Minibinder variants against a bacterial HTH arsR-type domain-containing protein

The target was an HTH arsR-type domain-containing protein from bacteria.

Target sequence: MIKSTAQQFPLSESQIALIARALADSRRFRILIQIGDSEQALPCAEVLKVHPVSAATVSHHTKELERAGLIATLREGKYASFMIQREVLHAYARQLMQI

Starting binder sequence: SEDKVREIGPLLRELARTPAEARRMARRFQRQLREIRESDDSEEEKDARLRFLLGQVAGVVAVFRLDSQ

This is the structural model for those sequences.
């Protein structure tokens, strides 16, 4: 199956820096990979099952990922779920390859 | 400084095992890592530069990991 990315927006230098900073934490990187491995929005409870950290820590990491544009957060009542923004991640890698 | 080097190394080895495009990126990142390590920057400055490099390497690794599914 071919994954497609329909869009190539140049990410700003500030977005590139936000993404690099967000990915420069080992726990946050592993959380991103878990979210991206899921074909559907991944509930926060699933993140808590895999990573031996508090709910507050997961919230901090996912807020940093969201601020960088790497994930979207879907809220339904008190429950949060996360979905990877593959197009942003691909744009980031593509721009790194050009320089 | 050495903490970030220990985090970067495994990711570079992973990139080196992938197709030629990824190996080219791995070689470029290895040059950048070497330049930072051999610079006369303070340890604090090296740590900041290494943190930025780690984020770049991690991003490329993430694409390859997630695209392999």
């Amino acid at each position: 199956m071919i994954k497609s990315t329909a869009q190539q927006f140049p990410l700003s230098e500030s977005q590139i820096a936000l993404i690099a900073r967000a990915l420069a934490d080992s726990r946050r990187f592993r959380i991103l990979i878990q979210i991206g491995d899921s074909e559907q929005a991944l509930p926060c409870a699933e993140v808590l099952k895999v990573h031996p950290v508090s709910a507050a820590t997961v919230s901090h990491h996912t807020k940093e990922l969201e601020r960088a544009g790497l994930i979207a957060t879907l809220r339904e009542g008190k429950y949060a779920s996360f979905m990877i923004q593959r197009e942003v991640l691909h744009a980031y890698a593509r721009q790194l390859m050009q320089i | 400084s050495e903490d970030k080097v220990r985090e970067i190394g495994p990711l570079l080895r992973e990139l080196a095992r992938t197709p030629a495009e990824a190996r080219r990126m791995a070689r470029r990142f290895q040059r950048q890592l070497r330049e930072i390590r051999e610079s006369d920057d303070s340890e604090e400055e090296k740590d900041a530069r290494l943190r930025f490099l780690l984020g770049q390497v991690a991003g490329v690794v993430a694409v390859f990991r997630l695209d392999s599914q």

All structures and binding outcomes described here were predicted computationally rather than measured.

1. With M25Y+G55W, the binder was predicted to bind far more loosely than the starting sequence, which remained the working design. Binder Met25 in helix 2 had rested against target Leu96 and Met97, and the backbone of binder Gly55 in helix 3 had hydrogen-bonded to target Tyr92. The variant could not be placed reliably. Tryptophan may have blocked the close approach that glycine allowed, although its effect was not isolated.

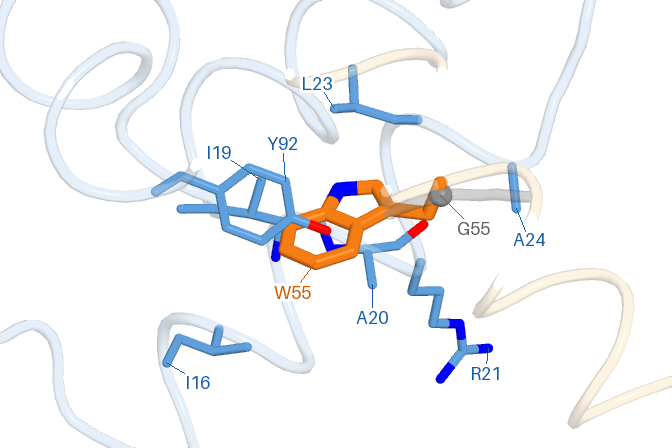
G55W overlaid on the earlier pose near target Ala20, Leu23 and Tyr92, with the old side chain gray, the new one orange and target residues blue. Here and below, any dashes link polar atoms that lie close in one sampled model; the text goes by what most predictions agree on, which may be fewer bonds.

2. When Q56G+L66V+D67A was modeled, the complex was destabilized. Binder Gly56 kept the backbone hydrogen bond to target Tyr92 but lost the packing against Leu96. Binder Leu66 had spanned target Ile33, Gly36 and Asp37; the shorter valine retained only Gly36 and added a backbone hydrogen bond to target Arg86. D67A removed a hydrogen bond to target His90. New contacts elsewhere apparently did not offset the losses.

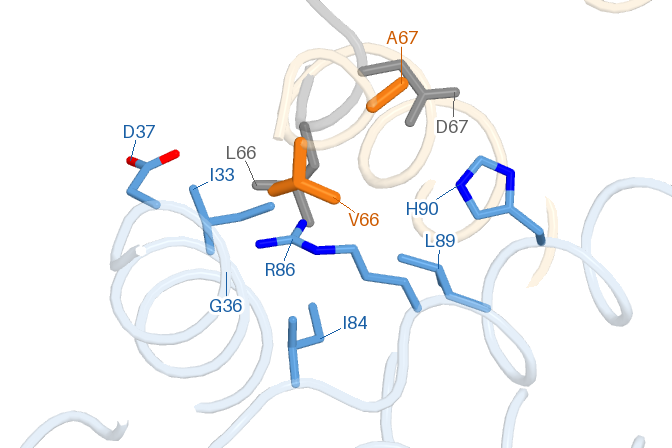
L66V+D67A beside target Ile33, Gly36, Asp37, Arg86 and His90.

3. With G55L+V63M+L66Q, the binder was predicted to grip the target far worse. Binder Val63 had nestled against target Leu89, His90 and Ala93, but the variant had no dependable bound structure. Crowding at binder positions 55 and 63 and added polarity at 66 were all plausible causes.

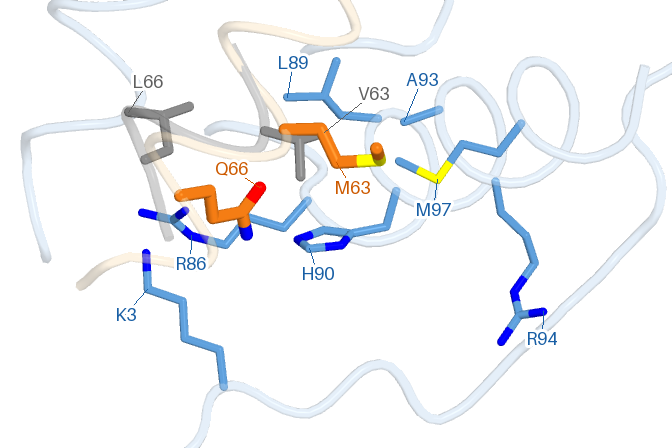
V63M+L66Q overlaid on the earlier pose near target Arg86, Leu89, His90 and Ala93.

4. With E7T+L66D in place, predicted binding was much weaker than for the working design, and no convincing complex emerged. Binder Glu7 in helix 1 had only grazed target Ser26, whereas binder Leu66 had packed against the target. A short, charged aspartate would be a poor partner for target Ile33, though either mutation could have contributed.

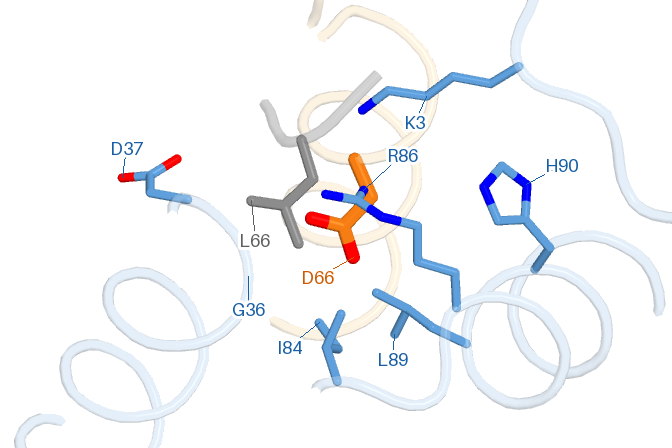
L66D overlaid on the earlier pose near target Gly36, Asp37 and Arg86.

5. For predicted binding, R51W+L66R was highly detrimental. Binder Arg51 had lain against target Ala24, and the variant's placement was uncertain. Although arginine at binder position 66 could in principle pair with target Asp37, it also brought charge to a site that leucine had filled.

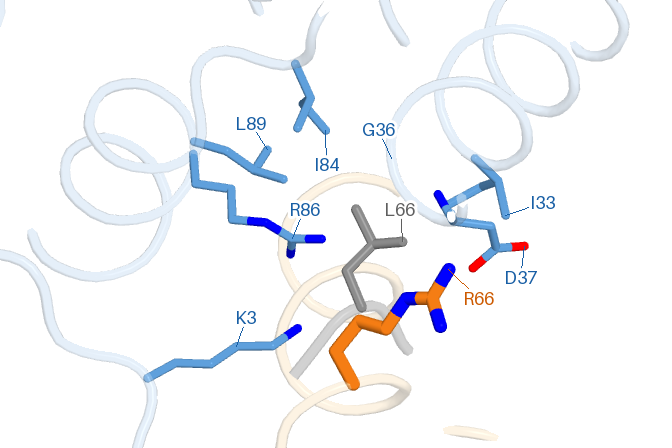
L66R overlaid on the earlier pose near target Ile33, Gly36 and Asp37.

6. Once E7Q+A62L was introduced, the binder was expected to bind more loosely. Binder Gln7 still only skimmed target Ser26. Binder Leu62 kept alanine's contacts with target Phe29 and Leu89 and also reached Leu32, but binder Leu66 exchanged target Ile33 and Asp37 for Arg86. The larger side chain may have gained its contact at the expense of the next helical turn.

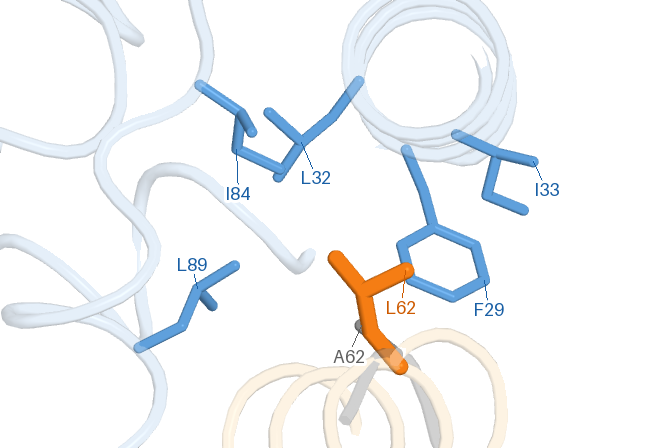
A62L among target Phe29, Leu32, Ile33 and Leu89.

7. Modeling L11I+A62W gave a greatly destabilized complex with no trustworthy arrangement. Binder Leu11 had made only marginal contact with target Phe29. Tryptophan at binder position 62 probably exceeded the space beside target Phe29 and Leu89, in line with the milder loss in the variant carrying leucine there.

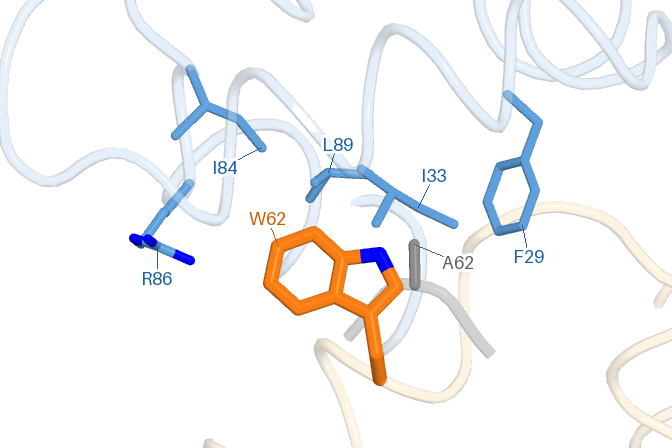
A62W beside target Phe29, Ile33 and Leu89.

8. With L54Y+G59K+V63D, the modeled grip on the target was far worse, and the binding mode was unresolved. Binder Leu54 had contacted target Ala24, while binder Gly59 had lightly touched target Leu23, Leu89 and Tyr92. Charges at binder positions 59 and 63 were probably costly to bury against this largely nonpolar surface.

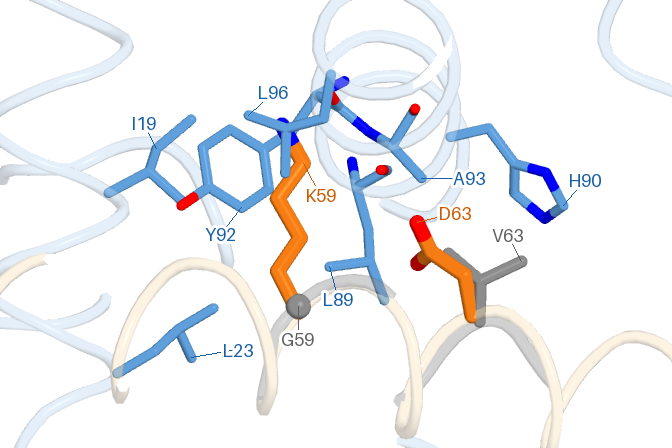
G59K+V63D overlaid on the earlier pose near target Leu23, Leu89, Tyr92 and Ala93.

9. With L11W+G59W in place, computed binding was far weaker than for the working design. Both original residues had touched the target only lightly, yet the variant had no reliable fit. The sparse contacts of binder Gly59 may have reflected a helix lying close to the target, with no cavity to fill.

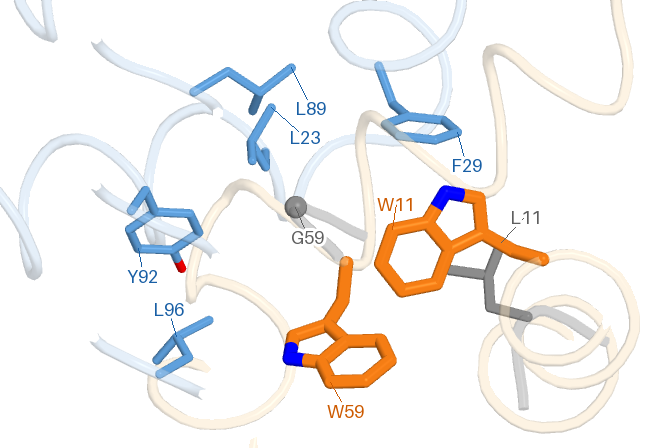
L11W+G59W overlaid on the earlier pose near target Leu23, Phe29 and Tyr92.

10. As far as predicted binding went, R28L+A58M+Q69L was detrimental. Binder Arg28 had hydrogen-bonded to the backbone of target Leu96 and Ile99 and leaned on Ile99, whereas leucine made no lasting contact. Binder Met58 kept target Phe29 and added Leu23, and binder Leu69 reached target Asp37, but binder Arg51 left target Ala24. The added packing gave no net benefit, and no single mutation could be blamed.

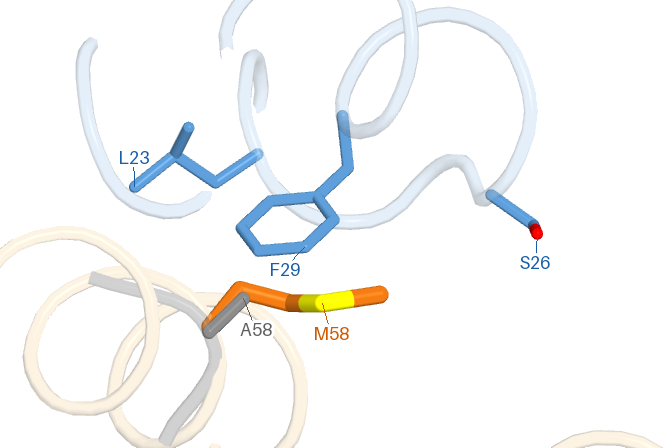
A58M beside target Leu23, Ser26 and Phe29.

11. Once E7M+L66V was introduced, the binder was predicted to bind much more loosely. Binder Met7 lay against target Asp25 and Ser26, and binder Leu11 and Arg65 gained target Phe29 and Ile33, respectively. As in variant 2, binder Val66 lost target Ile33 and Asp37 while its backbone bonded to Arg86. This suggested that leucine's reach mattered, although the contacts did not explain the larger loss here.

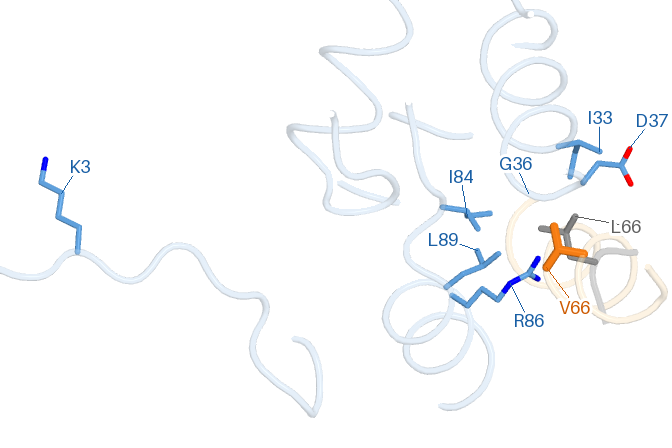
L66V beside target Ile33, Gly36, Asp37 and Arg86.

12. When R51Q+L54Q+L66R was modeled, the complex was severely destabilized and poorly defined. The glutamines replaced both binder residues that had rested on target Ala24, and arginine again replaced binder Leu66. Nonpolar packing was probably weakened toward both ends of helix 3.

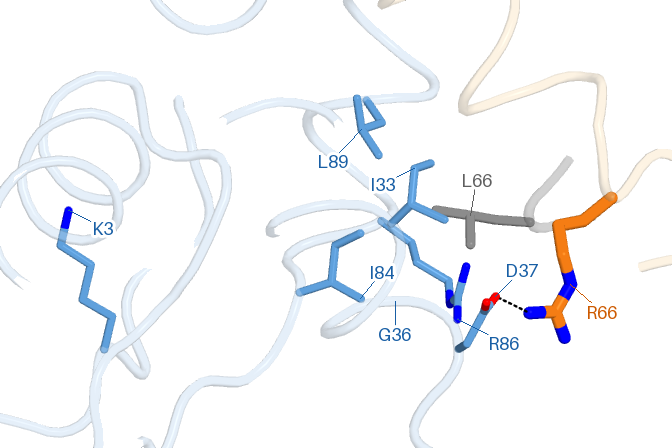
L66R near target Ile33, Gly36, Asp37 and Arg86.

13. With Q30A+R51E+Q56S, the binder was predicted to grip the target better, and this variant became the working design. Binder position 30 made no persistent contact before or after. Binder Glu51 only brushed target Ala20, Arg21 and Ala24, though its negative charge may have suited Arg21 better than arginine had. The compact binder Ser56 preserved the backbone hydrogen bond to target Tyr92 and the packing against Leu96, and binder Phe52 gained target Ile16. The individual contributions were not separated.

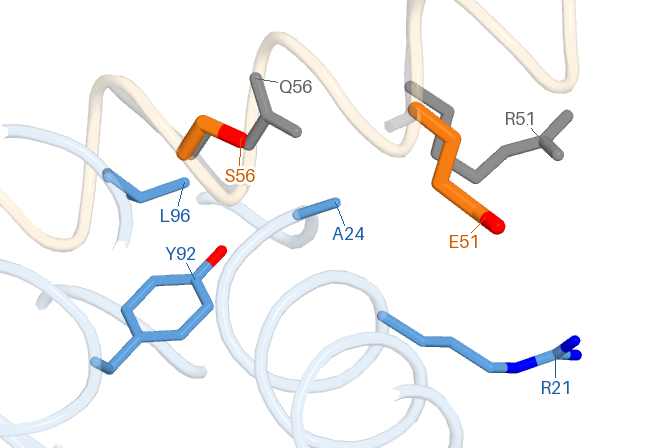
R51E+Q56S with target Arg21, Ala24, Tyr92 and Leu96.

14. With A58G+G59Y in place, predicted binding was far weaker than for the new working design, and no credible complex formed. A58G removed the methyl group that had met target Phe29 and may have made the helix less stable. G59Y again put a large ring where space appeared scarce.

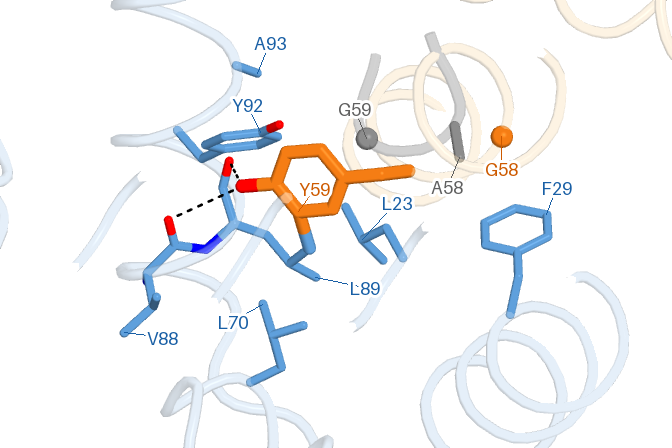
A58G+G59Y near target Leu23, Phe29, Leu89 and Tyr92.

15. For computed binding, P10E+T18G was beneficial, and both mutations were carried into the working design. Neither binder position contacted the target consistently before or after, so the contacts did not explain the gain. Replacing proline may have regularized helix 1, and glycine may have eased the following loop.

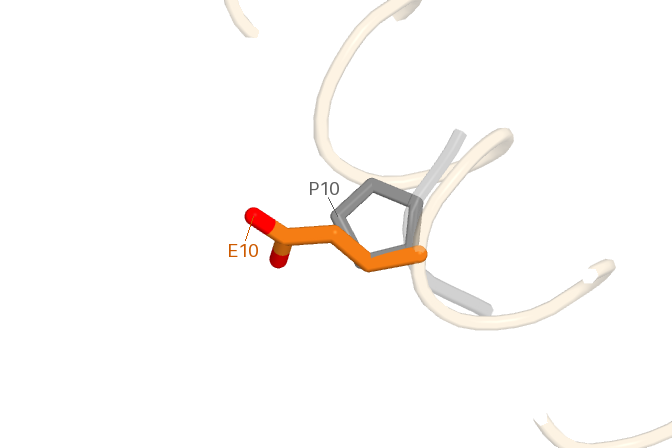
P10E, with no target residue close enough to be drawn.

16. Once R28V+S56A was introduced, the binder was predicted to bind about as before, and the working design was retained. Binder Ala56 reproduced serine's interactions with target Tyr92 and Leu96. Binder Val28 lost arginine's hydrogen bond to the target Leu96 backbone and its contact with Ile99, suggesting that these were dispensable in this combination.

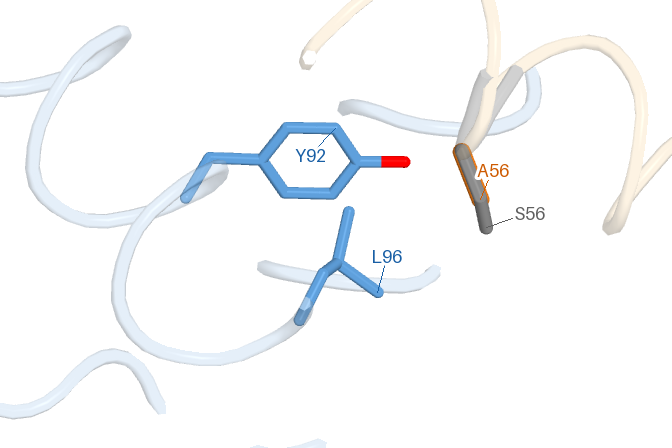
S56A beside target Tyr92 and Leu96.

17. When E7I+S56A+V57F was modeled, the complex was strongly destabilized. Contacts at binder positions 7 and 56 were unchanged, and position 57 still did not engage the target. Binder Phe52 gained target Leu96, while binder Glu21 lost target Met97. These shifts hardly explained the outcome. Because S56A had been tolerated in variant 16, E7I or V57F seemed the likelier cause, perhaps through the binder's own fold.

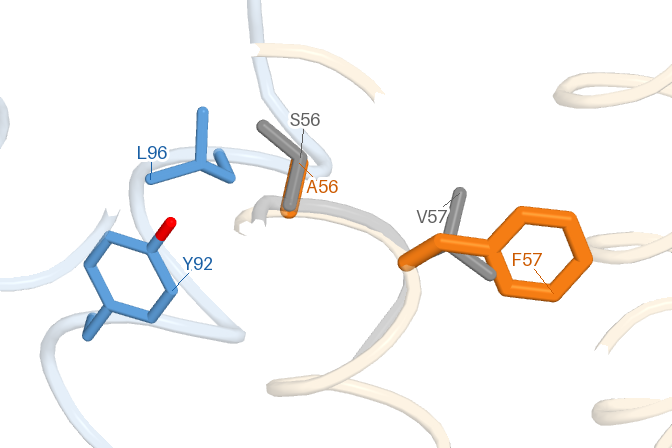
S56A+V57F with target Tyr92 and Leu96.

18. With E7G+R28E+V60D, the predicted grip was far worse, and the binder sat differently on the target. Binder Gly7 made no regular contact. Binder Asp60 formed a salt bridge with target Lys3, replacing valine's packing against target Met97. Binder Glu28 paired with target Arg75 but lay near the like charge of target Glu66. The new ion pairs apparently could not make up for the original interface.

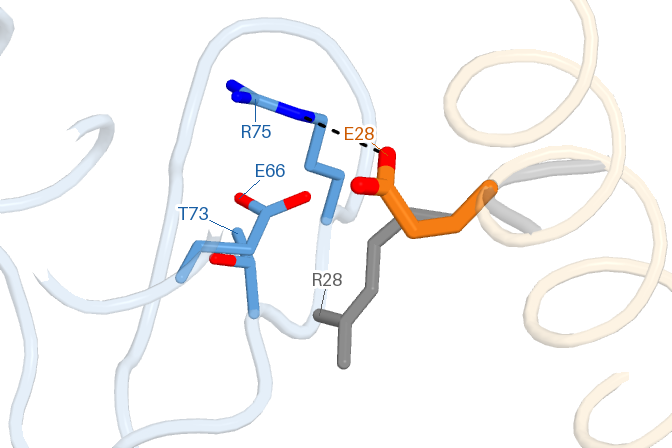
R28E near target Glu66, Thr73 and Arg75, with the old binder overlaid on the new pose.

19. With M25V+A26R+G59A in place, modeled binding was weaker than for the working design. Binder Val25 still met target Met97, and binder position 26 remained unengaged. Binder Ala59 pressed against target Tyr92, whose hydrogen bonds to the backbone of binder Gly55 and Ser56 disappeared. Binder Ala62 also lost target Phe29. Even a methyl group may have been enough to push helix 3 outward, although G59A was not tested alone.

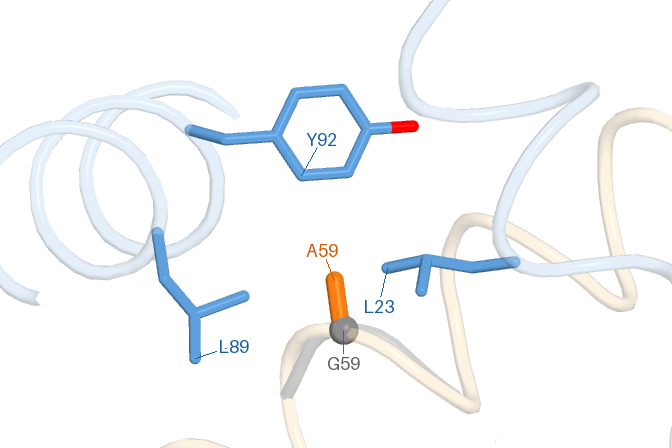
G59A beside target Leu23, Leu89 and Tyr92.

The best design overall was variant 15, which carried P10E+T18G+Q30A+R51E+Q56S. It was predicted to bind far better than the starting binder, and its interface was modeled with confidence.

Final binder sequence: SEDKVREIGELLRELARGPAEARRMARRFARQLREIRESDDSEEEKDARLEFLLGSVAGVVAVFRLDSQ

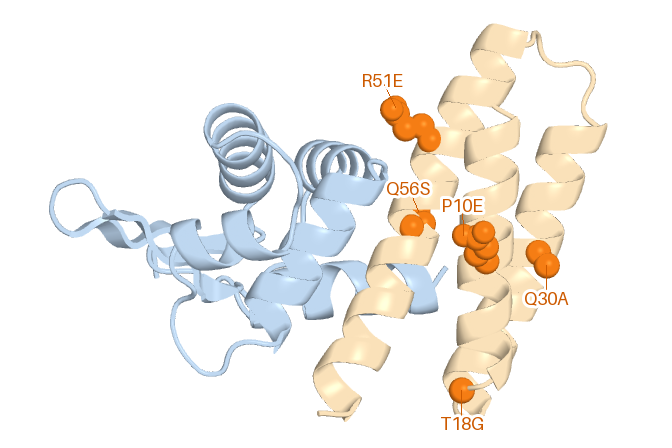
The whole final complex, with the target pale blue, the binder pale orange and the side chains that differ from the start shown as orange spheres.

Overall, the predictions favored a binder whose helix 3 lay close against a mostly nonpolar target surface, with very small residues at the center. These were binder Gly55 and Gly59 near target Tyr92, and binder Ala58 and Ala62 against target Phe29. Serine or alanine at binder position 56 preserved both the backbone hydrogen bond to target Tyr92 and the contact with Leu96.

Larger nonpolar side chains were favored around this center. Binder Phe52 and Leu54 covered target Ile16, Ala20 and Ala24, and binder Met25, Val60 and Phe64 gathered at target Met97. Binder Val63 met target Leu89, His90 and Ala93, while binder Leu66 reached target Ile33, Gly36 and Asp37. Polar contacts lay at the rim, where binder Asp67 engaged target Arg86 and His90, and binder Gln69 hydrogen-bonded to target Asp37. Binder Arg28 appeared replaceable in at least one combination.

The predictions disfavored variants that enlarged binder positions 55, 59 or 62, placed charge at 59, 60 or 63, or replaced Leu66 with a shorter or polar residue, although each preference was inferred from combined mutations. The favored variants kept those residues intact and combined a compact side chain at binder position 56 with changes at the edge of the interface and outside it.